Designing an antibody Fv against Bm3989

The target is Bm3989, from Brugia: MTLYAIQKSSTSINLGITTKHICAICGDRASGKHYGVYSCEGCKGFFKRTVRKDLIYLCRENRNCIIDKRQRNRCQYCRYHKCQSMGMKREGHFL

The starting Fv, with VH and VL each numbered sequentially: VH: QVQLQQWGAGLLKPSETLSLTCGVYGESLSKHAWSWVRQPPGKRLEWIGEINSRGNPLYHPSLKSRVTISLDMSKNQFSLNLTSVTAADTAVYFCARIDGRRLDGLDPWGQGTLVTVSS VL: DIQMTQSPSFVSASVGDRVTITCRASQGISNALAWYQQKPGKAPKLVIYAASSLASGVPSRFSGSGSGTEFTLTISSLQPEDFATYYCQHLFIGGSFGQGTKLEIK

Backbone model:
């Protein structure tokens, strides 16, 4: 749960990204602050779908699966757990 | 065979902080997730929260602003702090192991600690 | 949030009777359901996990069934030590409990 980059330069690679932040959930490149947490588009969409559709998940292991950019899809339970633990909130609004 | 034993102060005044510790014997904390559950007198069991072996907690929304669950890996213990208690927090508090191989059934449980918040 | 509703709230029965207790979830939970036995002044004890699997050390007169939203706990021939309160719990994040079913001697 390390925030690696507080980027002061507005210059980025020609991908339209002006600030470098790390997804607090999986460590991928964050696209911004979503549901109160710097997160990538993948974790943003995952959390949105989960709360909007009231999805429920089970962990087939011990609730401690590694959630990184390579393995974030291997356990939806642990991914959602980490979304919540890192502070993602539905709290009446993302809109 | 895993045993959980809990301790902490059982009589509190309003606004104090409830602090309980659960010692885990016979198994490392790193193998499972761990939970606190409470039972107000004459009422149903209420999940308070849990913490996984990576130190990531989750809490019941109604308690989230007041509750902290923590691991101490060096002592093989986990703890519950609940701040700003009121009479509504009077309950028996239990620690328990979440056994993922049993689809997260709670087994074993600590012996329970009655916490009474005086008027 | 998944709400767990038990019925009946209270059972009066005799030693040797067959007793069935039900638990209903407000949405489908597959087989992610546990049953606990609690005696006064004691911690709950896991009886059934995964809806139908018997926990270690629990007598075979206990059985669980169901999937989805409807679940039952059955005690085929009550013994004196079976008089207790029984709780169901779903096993997802935030695992809430049913309100309990008190089983007492007639």
């Amino acid at each position: 749960m390390t925030l690696y980059a507080i980027q002061k330069s507005s210059t980025s690679i020609n991908l339209g990204i002006t600030t470098k932040h790390i997804c607090a959930i999986c460590g991928d490149r964050a696209s911004g602050k979503h549901y109160g947490v710097y997160s990538c588009e993948g974790c943003k969409g995952f959390f949105k779908r989960t709360v909007r559709k009231d999805l429920i998940y089970l962990c087939r292991e011990n609730r401690n699966c590694i959630i990184d950019k390579r393995q974030r899809n291997r356990c939806q339970y642990c991914r959602y757990h980490k979304c919540q633990s890192m502070g993602m909130k539905r709290e009446g609004h993302f809109l | 065979q895993v045993q959980l034993q809990q301790w902490g102060a059982g009589l509190l005044k309003p606004s104090e902080t409830l602090s309980l510790t659960c010692g885990v014997y016979g198994e490392s904390l790193s193998k499972h997730a761990w939970s606190w559950v409470r039972q107000p007198p004459g009422k149903r069991l209420e999940w308070i929260g849990e913490i996984n072996s990576r130190g990531n907690p989750l809490y019941h929304p109604s308690l989230k602003s007041r509750v902290t669950i923590s691991l101490d890996m060096s002592k093989n213990q986990f703890s519950l702090n609940l701040t700003s208690v009121t009479a509504a927090d009077t309950a028996v508090y239990f620690c328990a192991r979440i056994d993922g191989r049993r689809l997260d059934g709670l087994d074993p449980w600590g012996q329970g600690t009655l916490v009474t918040v005086s008027s | 949030d998944i709400q767990m509703t038990q019925s009946p709230s209270f059972v009066s029965a005799s030693v040797g009777d067959r007793v069935t207790i039900t638990c209903r979830a407000s949405q489908g939970i597959s087989n992610a359901l546990a049953w606990y036995q609690q005696k006064p002044g004691k911690a709950p004890k896991l009886v059934i996990y995964a809806a139908s699997s018997l926990a270690s050390g629990v007598p075979s007169r206990f059985s669980g069934s169901g999937s989805g939203t409807e679940f039952t706990l059955t005690i085929s021939s009550l013994q004196p030590e079976d008089f207790a309160t029984y709780y169901c719990q779903h096993l997802f994040i935030g695992g809430s409990f049913g309100q309990g079913t008190k089983l007492e001697i007639k």

Every structure and effect on binding here comes from computation, not experiment.

Problem: In the first round, how is predicted binding affected by VH S30N/S53T?

Solution: Negatively. In CDR-H2, VH Ser53 hydrogen-bonds to the target's Asn64, which VH Ser30 only grazes. The mutant cannot be docked reliably, so neither mutation can be singled out. The starting design remains the parent.

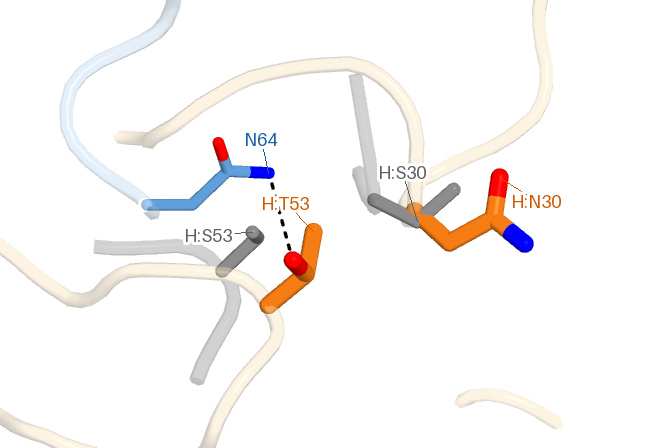
VH S30N/S53T near target Asn64, with old side chains gray, new ones orange and target residues blue. Dashes in these pictures mark polar contacts in a single prediction; the text follows the consensus of the predictions, so the two can differ.

Problem: Does VL F92Q weaken the modelled interaction?

Solution: No, it is essentially unaffected. This CDR-L3 phenylalanine rests against target Ile56, Tyr57 and Leu58. Glutamine keeps the Ile56 contact and hydrogen-bonds to the Tyr57 backbone, perhaps offsetting the lost hydrophobic packing. The parent keeps phenylalanine.

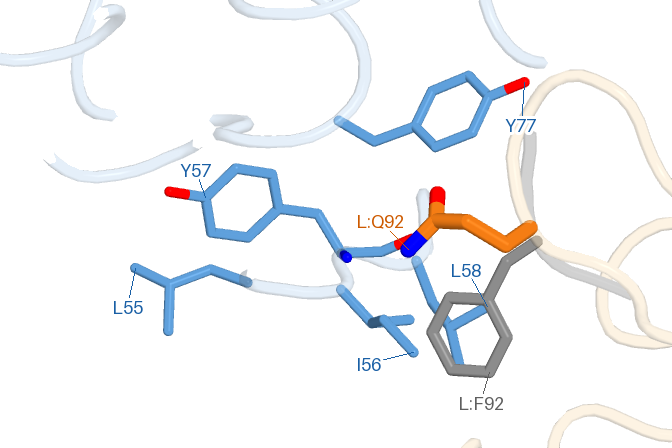
VL F92Q beside target Ile56, Tyr57 and Leu58.

Problem: What does VH N52R with VL G28N do to the complex's predicted strength?

Solution: It weakens it greatly. In the parent, VH Asn52 hydrogen-bonds to the backbone of target Arg63, while VL Gly28 brushes target Ile56. A long, positive side chain may fit poorly beside Arg63, but the mutant's pose is uncertain and two things change at once. Both mutations are dropped.

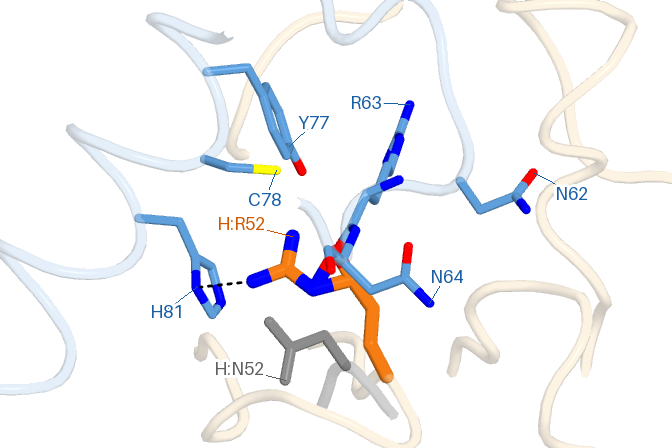
VH N52R near target Arg63, Asn64 and His81.

Problem: How is computed binding affected by VH D104G?

Solution: Positively. Asp104 in CDR-H3 lies against target Arg63 and forms a salt bridge with it, whereas glycine makes no lasting contact. Losing these contacts does not explain a gain, but glycine may give the loop room or flexibility to settle better. This design becomes the parent.

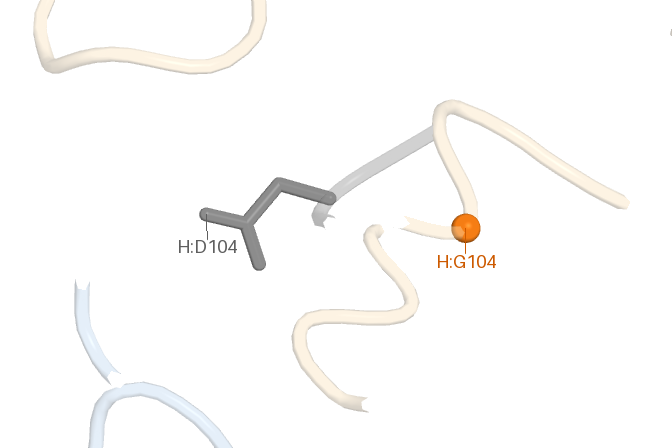
VH D104G, with the old binder laid onto the new pose and no target residue close enough to draw.

Problem: Does VH L58M with VL G94Y weaken the predicted interaction?

Solution: No, it tightens considerably. VH Leu58 touches His81 and Gln84 on the target's helix, and the longer, more flexible methionine also reaches Tyr77. VL Tyr94 hydrogen-bonds to Gln84, where glycine had no consistent contact. Nearby, VH Arg54 gains a hydrogen bond to the target's Cys65 backbone, while VH Pro57 loses one to Ser85. This round cannot divide the credit, and both mutations carry forward.

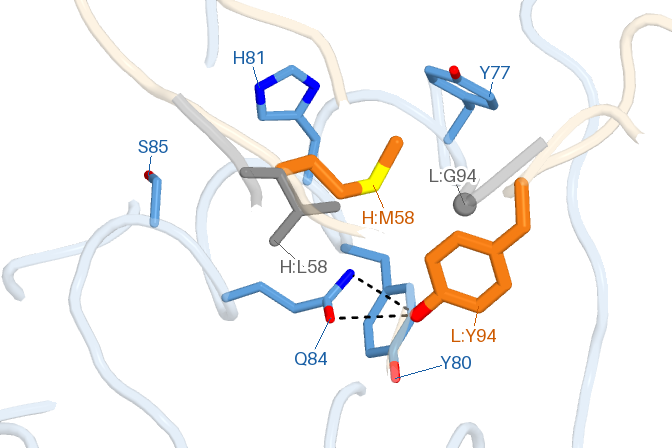
VH L58M and VL G94Y by target Tyr77, His81 and Gln84.

Problem: What does VH H32R do to the modelled strength of the complex?

Solution: It strengthens it. Histidine and arginine alike only skim target Asn64 from CDR-H1, so the benefit may be indirect. Elsewhere, VH Leu103 gains contact with target Arg60, and VH Glu50 loses contact with His81. Arg32 joins the parent.

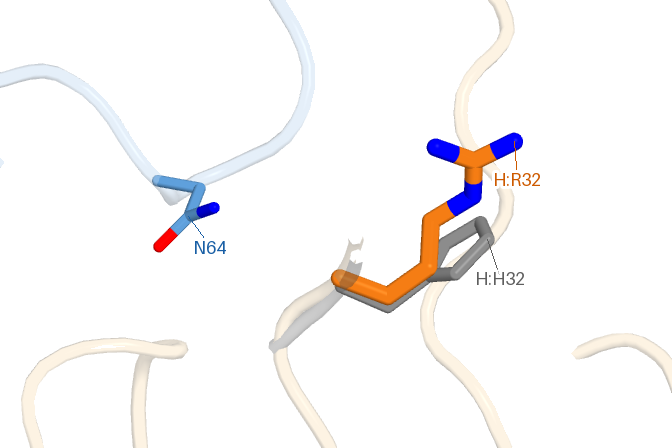
VH H32R near target Asn64.

Problem: How is predicted binding affected by VH N52Y?

Solution: Very negatively. Asn52 now sits against target Asn64. Tyrosine touches that residue plus Arg63, Cys78 and His81, but VH Leu103 loses its contact with target Arg60. The bulky ring may wedge in and shift the rest of the interface. Asparagine stays.

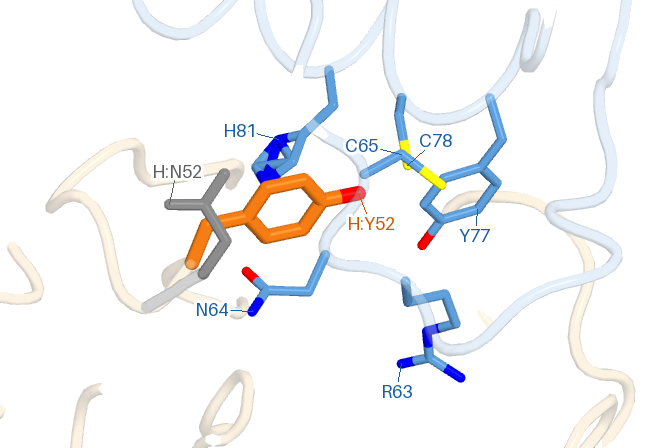
VH N52Y among target Arg63, Asn64, Cys78 and His81.

Problem: Does VH G104N weaken the computed interaction?

Solution: Yes, severely. Glycine hardly meets target Arg63, while asparagine lies against it and hydrogen-bonds to the Cys59 and Glu61 backbones. However, VH Ser53 and Arg54 lose hydrogen bonds to target Asn64 and Cys65. A side chain here may cost more in overall fit than it earns locally, so glycine stays.

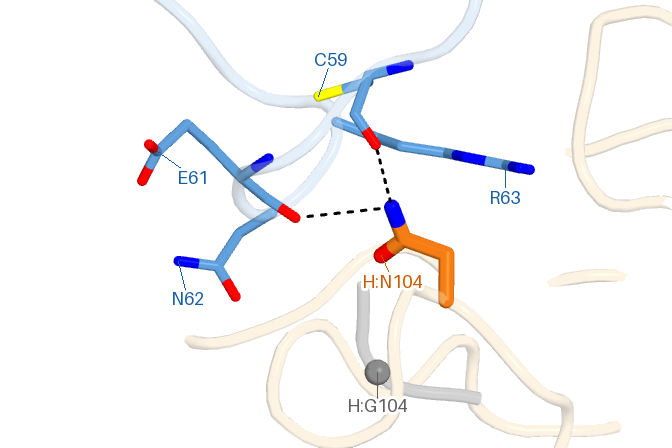
VH G104N beside target Cys59, Glu61 and Arg63.

Problem: What does VH L103E do to the complex's expected strength?

Solution: It weakens it sharply. Leu103 nestles against target Leu58 and Arg60, and its backbone hydrogen-bonds to that of Glu61. Glutamate makes only glancing contacts despite the arginines nearby, and VH Arg102 loses its salt bridge to Glu61. Nonpolar packing seems more valuable here than a complementary charge. The parent stands.

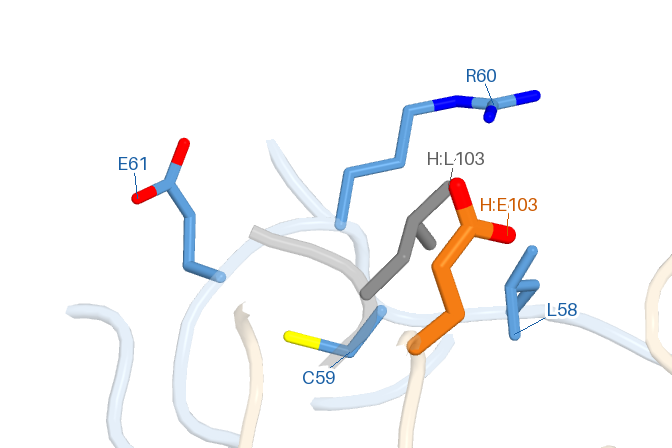
VH L103E near target Leu58, Arg60 and Glu61.

Problem: How is modelled binding affected by VH N52K/L103N?

Solution: Very negatively. The pair replaces both the compact residue against target Asn64 and the leucine against Leu58 and Arg60. Earlier rounds make either change suspect, but with no trustworthy pose the new contacts are unknown. Neither is kept.

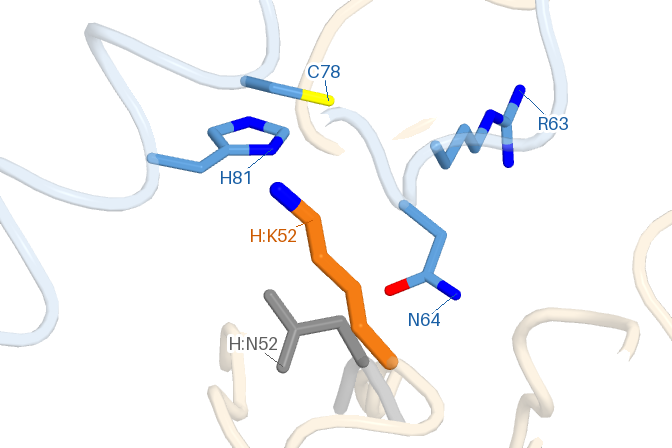
VH N52K near target Arg63, Asn64 and His81.

Problem: Does VL I29V weaken the predicted interaction?

Solution: No, it hardly changes. This CDR-L1 isoleucine touches target Ile56 in the starting design but has no stable contact in the current parent. Valine has none either, which probably explains why losing a methyl group matters little. Isoleucine remains.

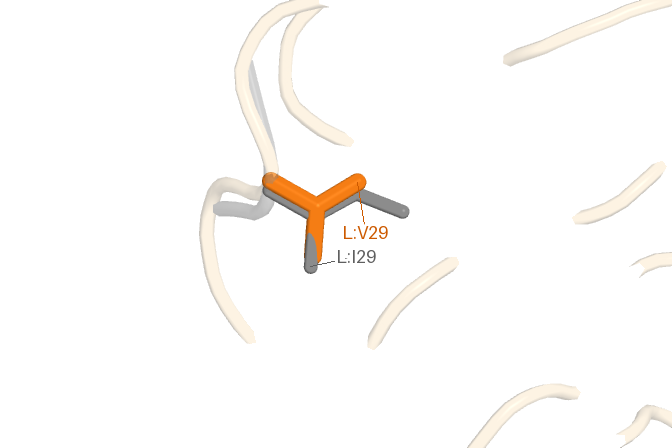
VL I29V, with no target residue near enough to show.

Problem: What does VH R32H/G104D do to the computed strength of the complex?

Solution: It weakens it substantially. Both positions return to their starting residues, and light contacts with target Asn64 and Arg63 disappear. Asp104 does not recover its salt bridge, and VH Ser53 and Arg54 lose hydrogen bonds to target Asn64 and Cys65. The result agrees with the earlier separate gains, and Arg32 and Gly104 stay.

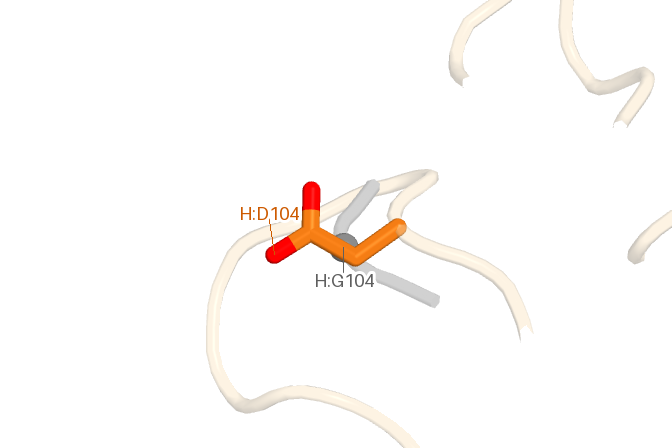
VH G104D, with no target residue within drawing range.

Problem: How is predicted binding affected by VL Y94S?

Solution: Negatively. Tyrosine hydrogen-bonds to target Gln84. Serine also has a hydroxyl but makes no lasting contact, presumably because it is too short. VH Met58 loses its contact with Gln84 too. The parent keeps tyrosine.

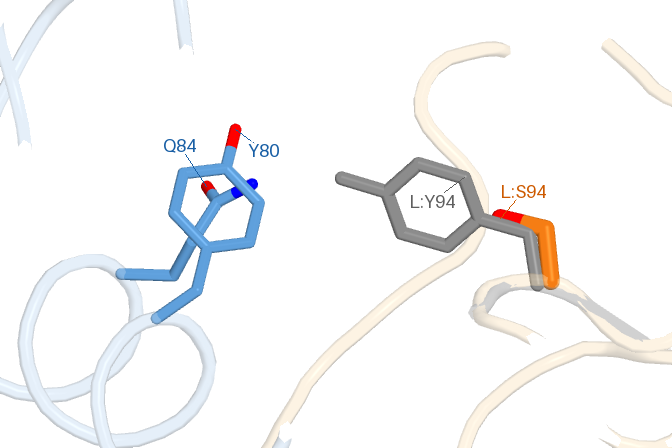
VL Y94S near target Tyr80 and Gln84.

Problem: Does VH L103V weaken the modelled interaction?

Solution: Yes, by a wide margin. Valine only grazes target Arg60, giving up leucine's packing against Leu58 and Arg60 and its backbone bond to Glu61. Since both valine and glutamate fall short, the site appears to need leucine's reach and shape as well as its hydrophobicity. Leucine stays.

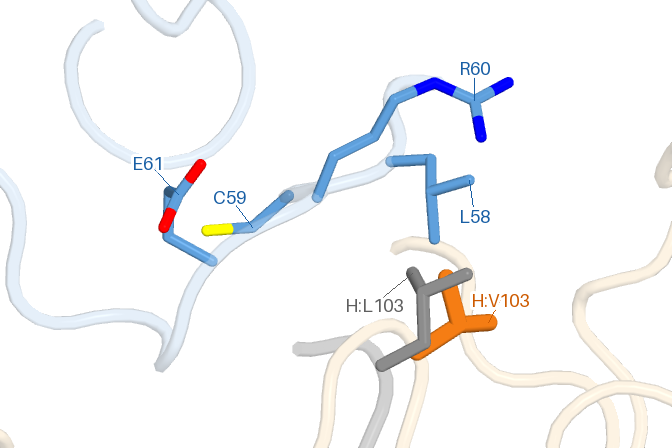
VH L103V beside target Leu58, Arg60 and Glu61.

Problem: What does VH R32S do to the complex's predicted strength?

Solution: It weakens it. Serine, like arginine, just skims target Asn64, though VH Met58 loses contact with target Gln84. The contacts at position 32 do not explain why arginine beats both serine and histidine, but it remains in the parent.

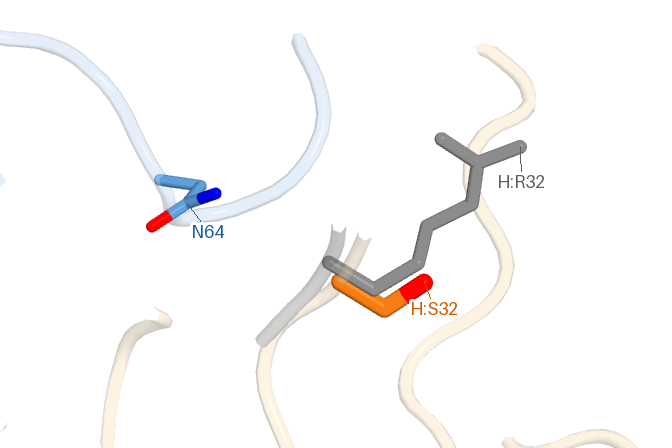
VH R32S near target Asn64.

Problem: How is computed binding affected by VH R54H/G100R?

Solution: Very negatively. Arg54 hydrogen-bonds to the backbones of target Asn64 and Cys65 and leans on Ile66, whereas the shorter histidine engages only Asn64. At CDR-H3 position 100, arginine brushes target Asn62 just as glycine does, but VH Leu103 loses its hold on Arg60 and Glu61. Either mutation could be responsible, and both are dropped.

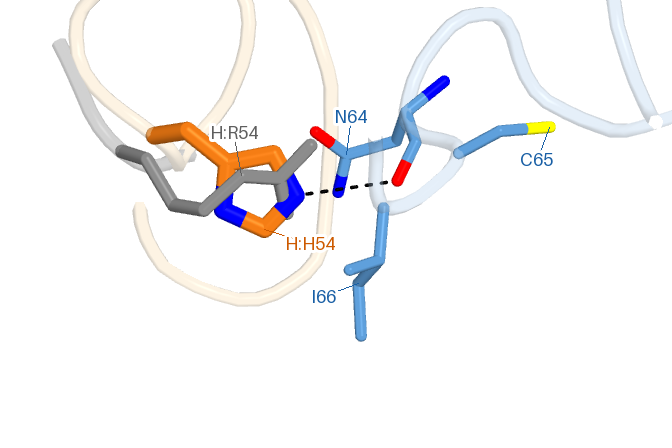
VH R54H beside target Asn64, Cys65 and Ile66.

Problem: Does VL Y94I weaken the predicted interaction?

Solution: Yes, it does. Isoleucine cannot replace tyrosine's hydrogen bond to target Gln84, and VH Met58 again loses contact with that residue. Together with the serine result, this suggests the position needs both length and a polar tip. Tyrosine stays.

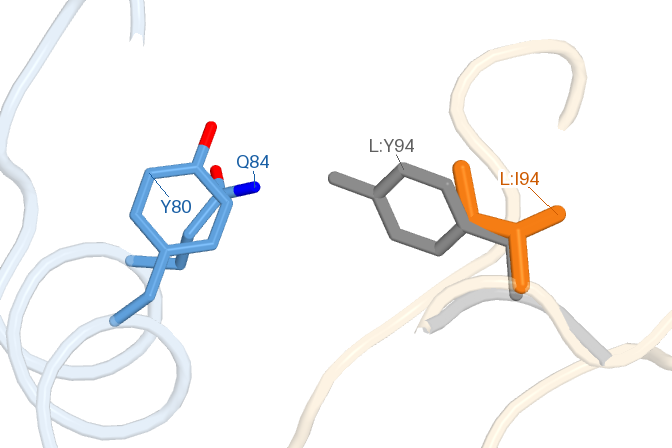
VL Y94I near target Tyr80 and Gln84.

The best design carries VH H32R/L58M/D104G and VL G94Y. It has a confidently modelled interface and is predicted to bind far better than the start: VH: QVQLQQWGAGLLKPSETLSLTCGVYGESLSKRAWSWVRQPPGKRLEWIGEINSRGNPMYHPSLKSRVTISLDMSKNQFSLNLTSVTAADTAVYFCARIDGRRLGGLDPWGQGTLVTVSS VL: DIQMTQSPSFVSASVGDRVTITCRASQGISNALAWYQQKPGKAPKLVIYAASSLASGVPSRFSGSGSGTEFTLTISSLQPEDFATYYCQHLFIYGSFGQGTKLEIK

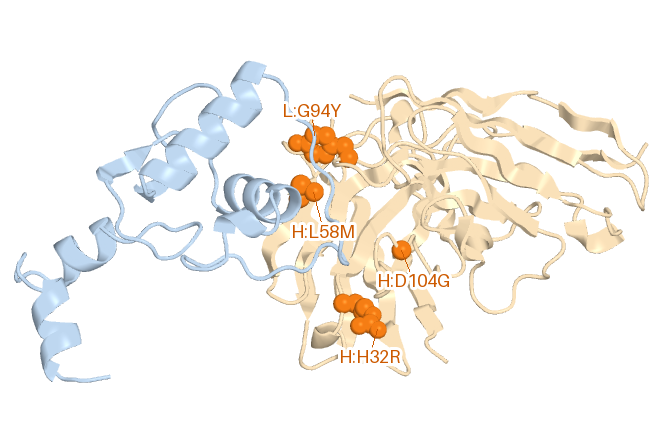
The whole final complex, with the target pale blue, the binder pale orange and side chains that differ from the start as orange spheres.

So what does Bm3989 want from a binder? Along the target's loop from Ile56 to Glu61, the predictions favor hydrophobic packing backed by backbone hydrogen bonds. VH Leu103 is central, while VL Phe92 and Ile93 cover the Ile56 end, with glutamine tolerated at VL 92. VH Arg102 supplies a positive partner for target Glu61.

Farther along, the models pair target Arg63 with the negative VH Glu50, and Asn64 with the compact, polar VH Asn52 and Ser53. VH Arg54 reaches on to Cys65 and Ile66, although of these binder positions only 52 is tested alone. On the target's helix, the predictions favor tyrosine at VL 94 to hydrogen-bond with Gln84, alongside VH Met58 spanning Tyr77, His81 and Gln84. They also favor glycine at VH 104 and arginine at VH 32, though neither makes much direct contact.

The predictions argue against bulk at VH 52, aspartate or asparagine at VH 104, a shorter or charged residue at VH 103, and side chains at VL 94 that cannot bond to Gln84. Extra local contacts are no guarantee of a gain, especially when they come at the expense of contacts elsewhere.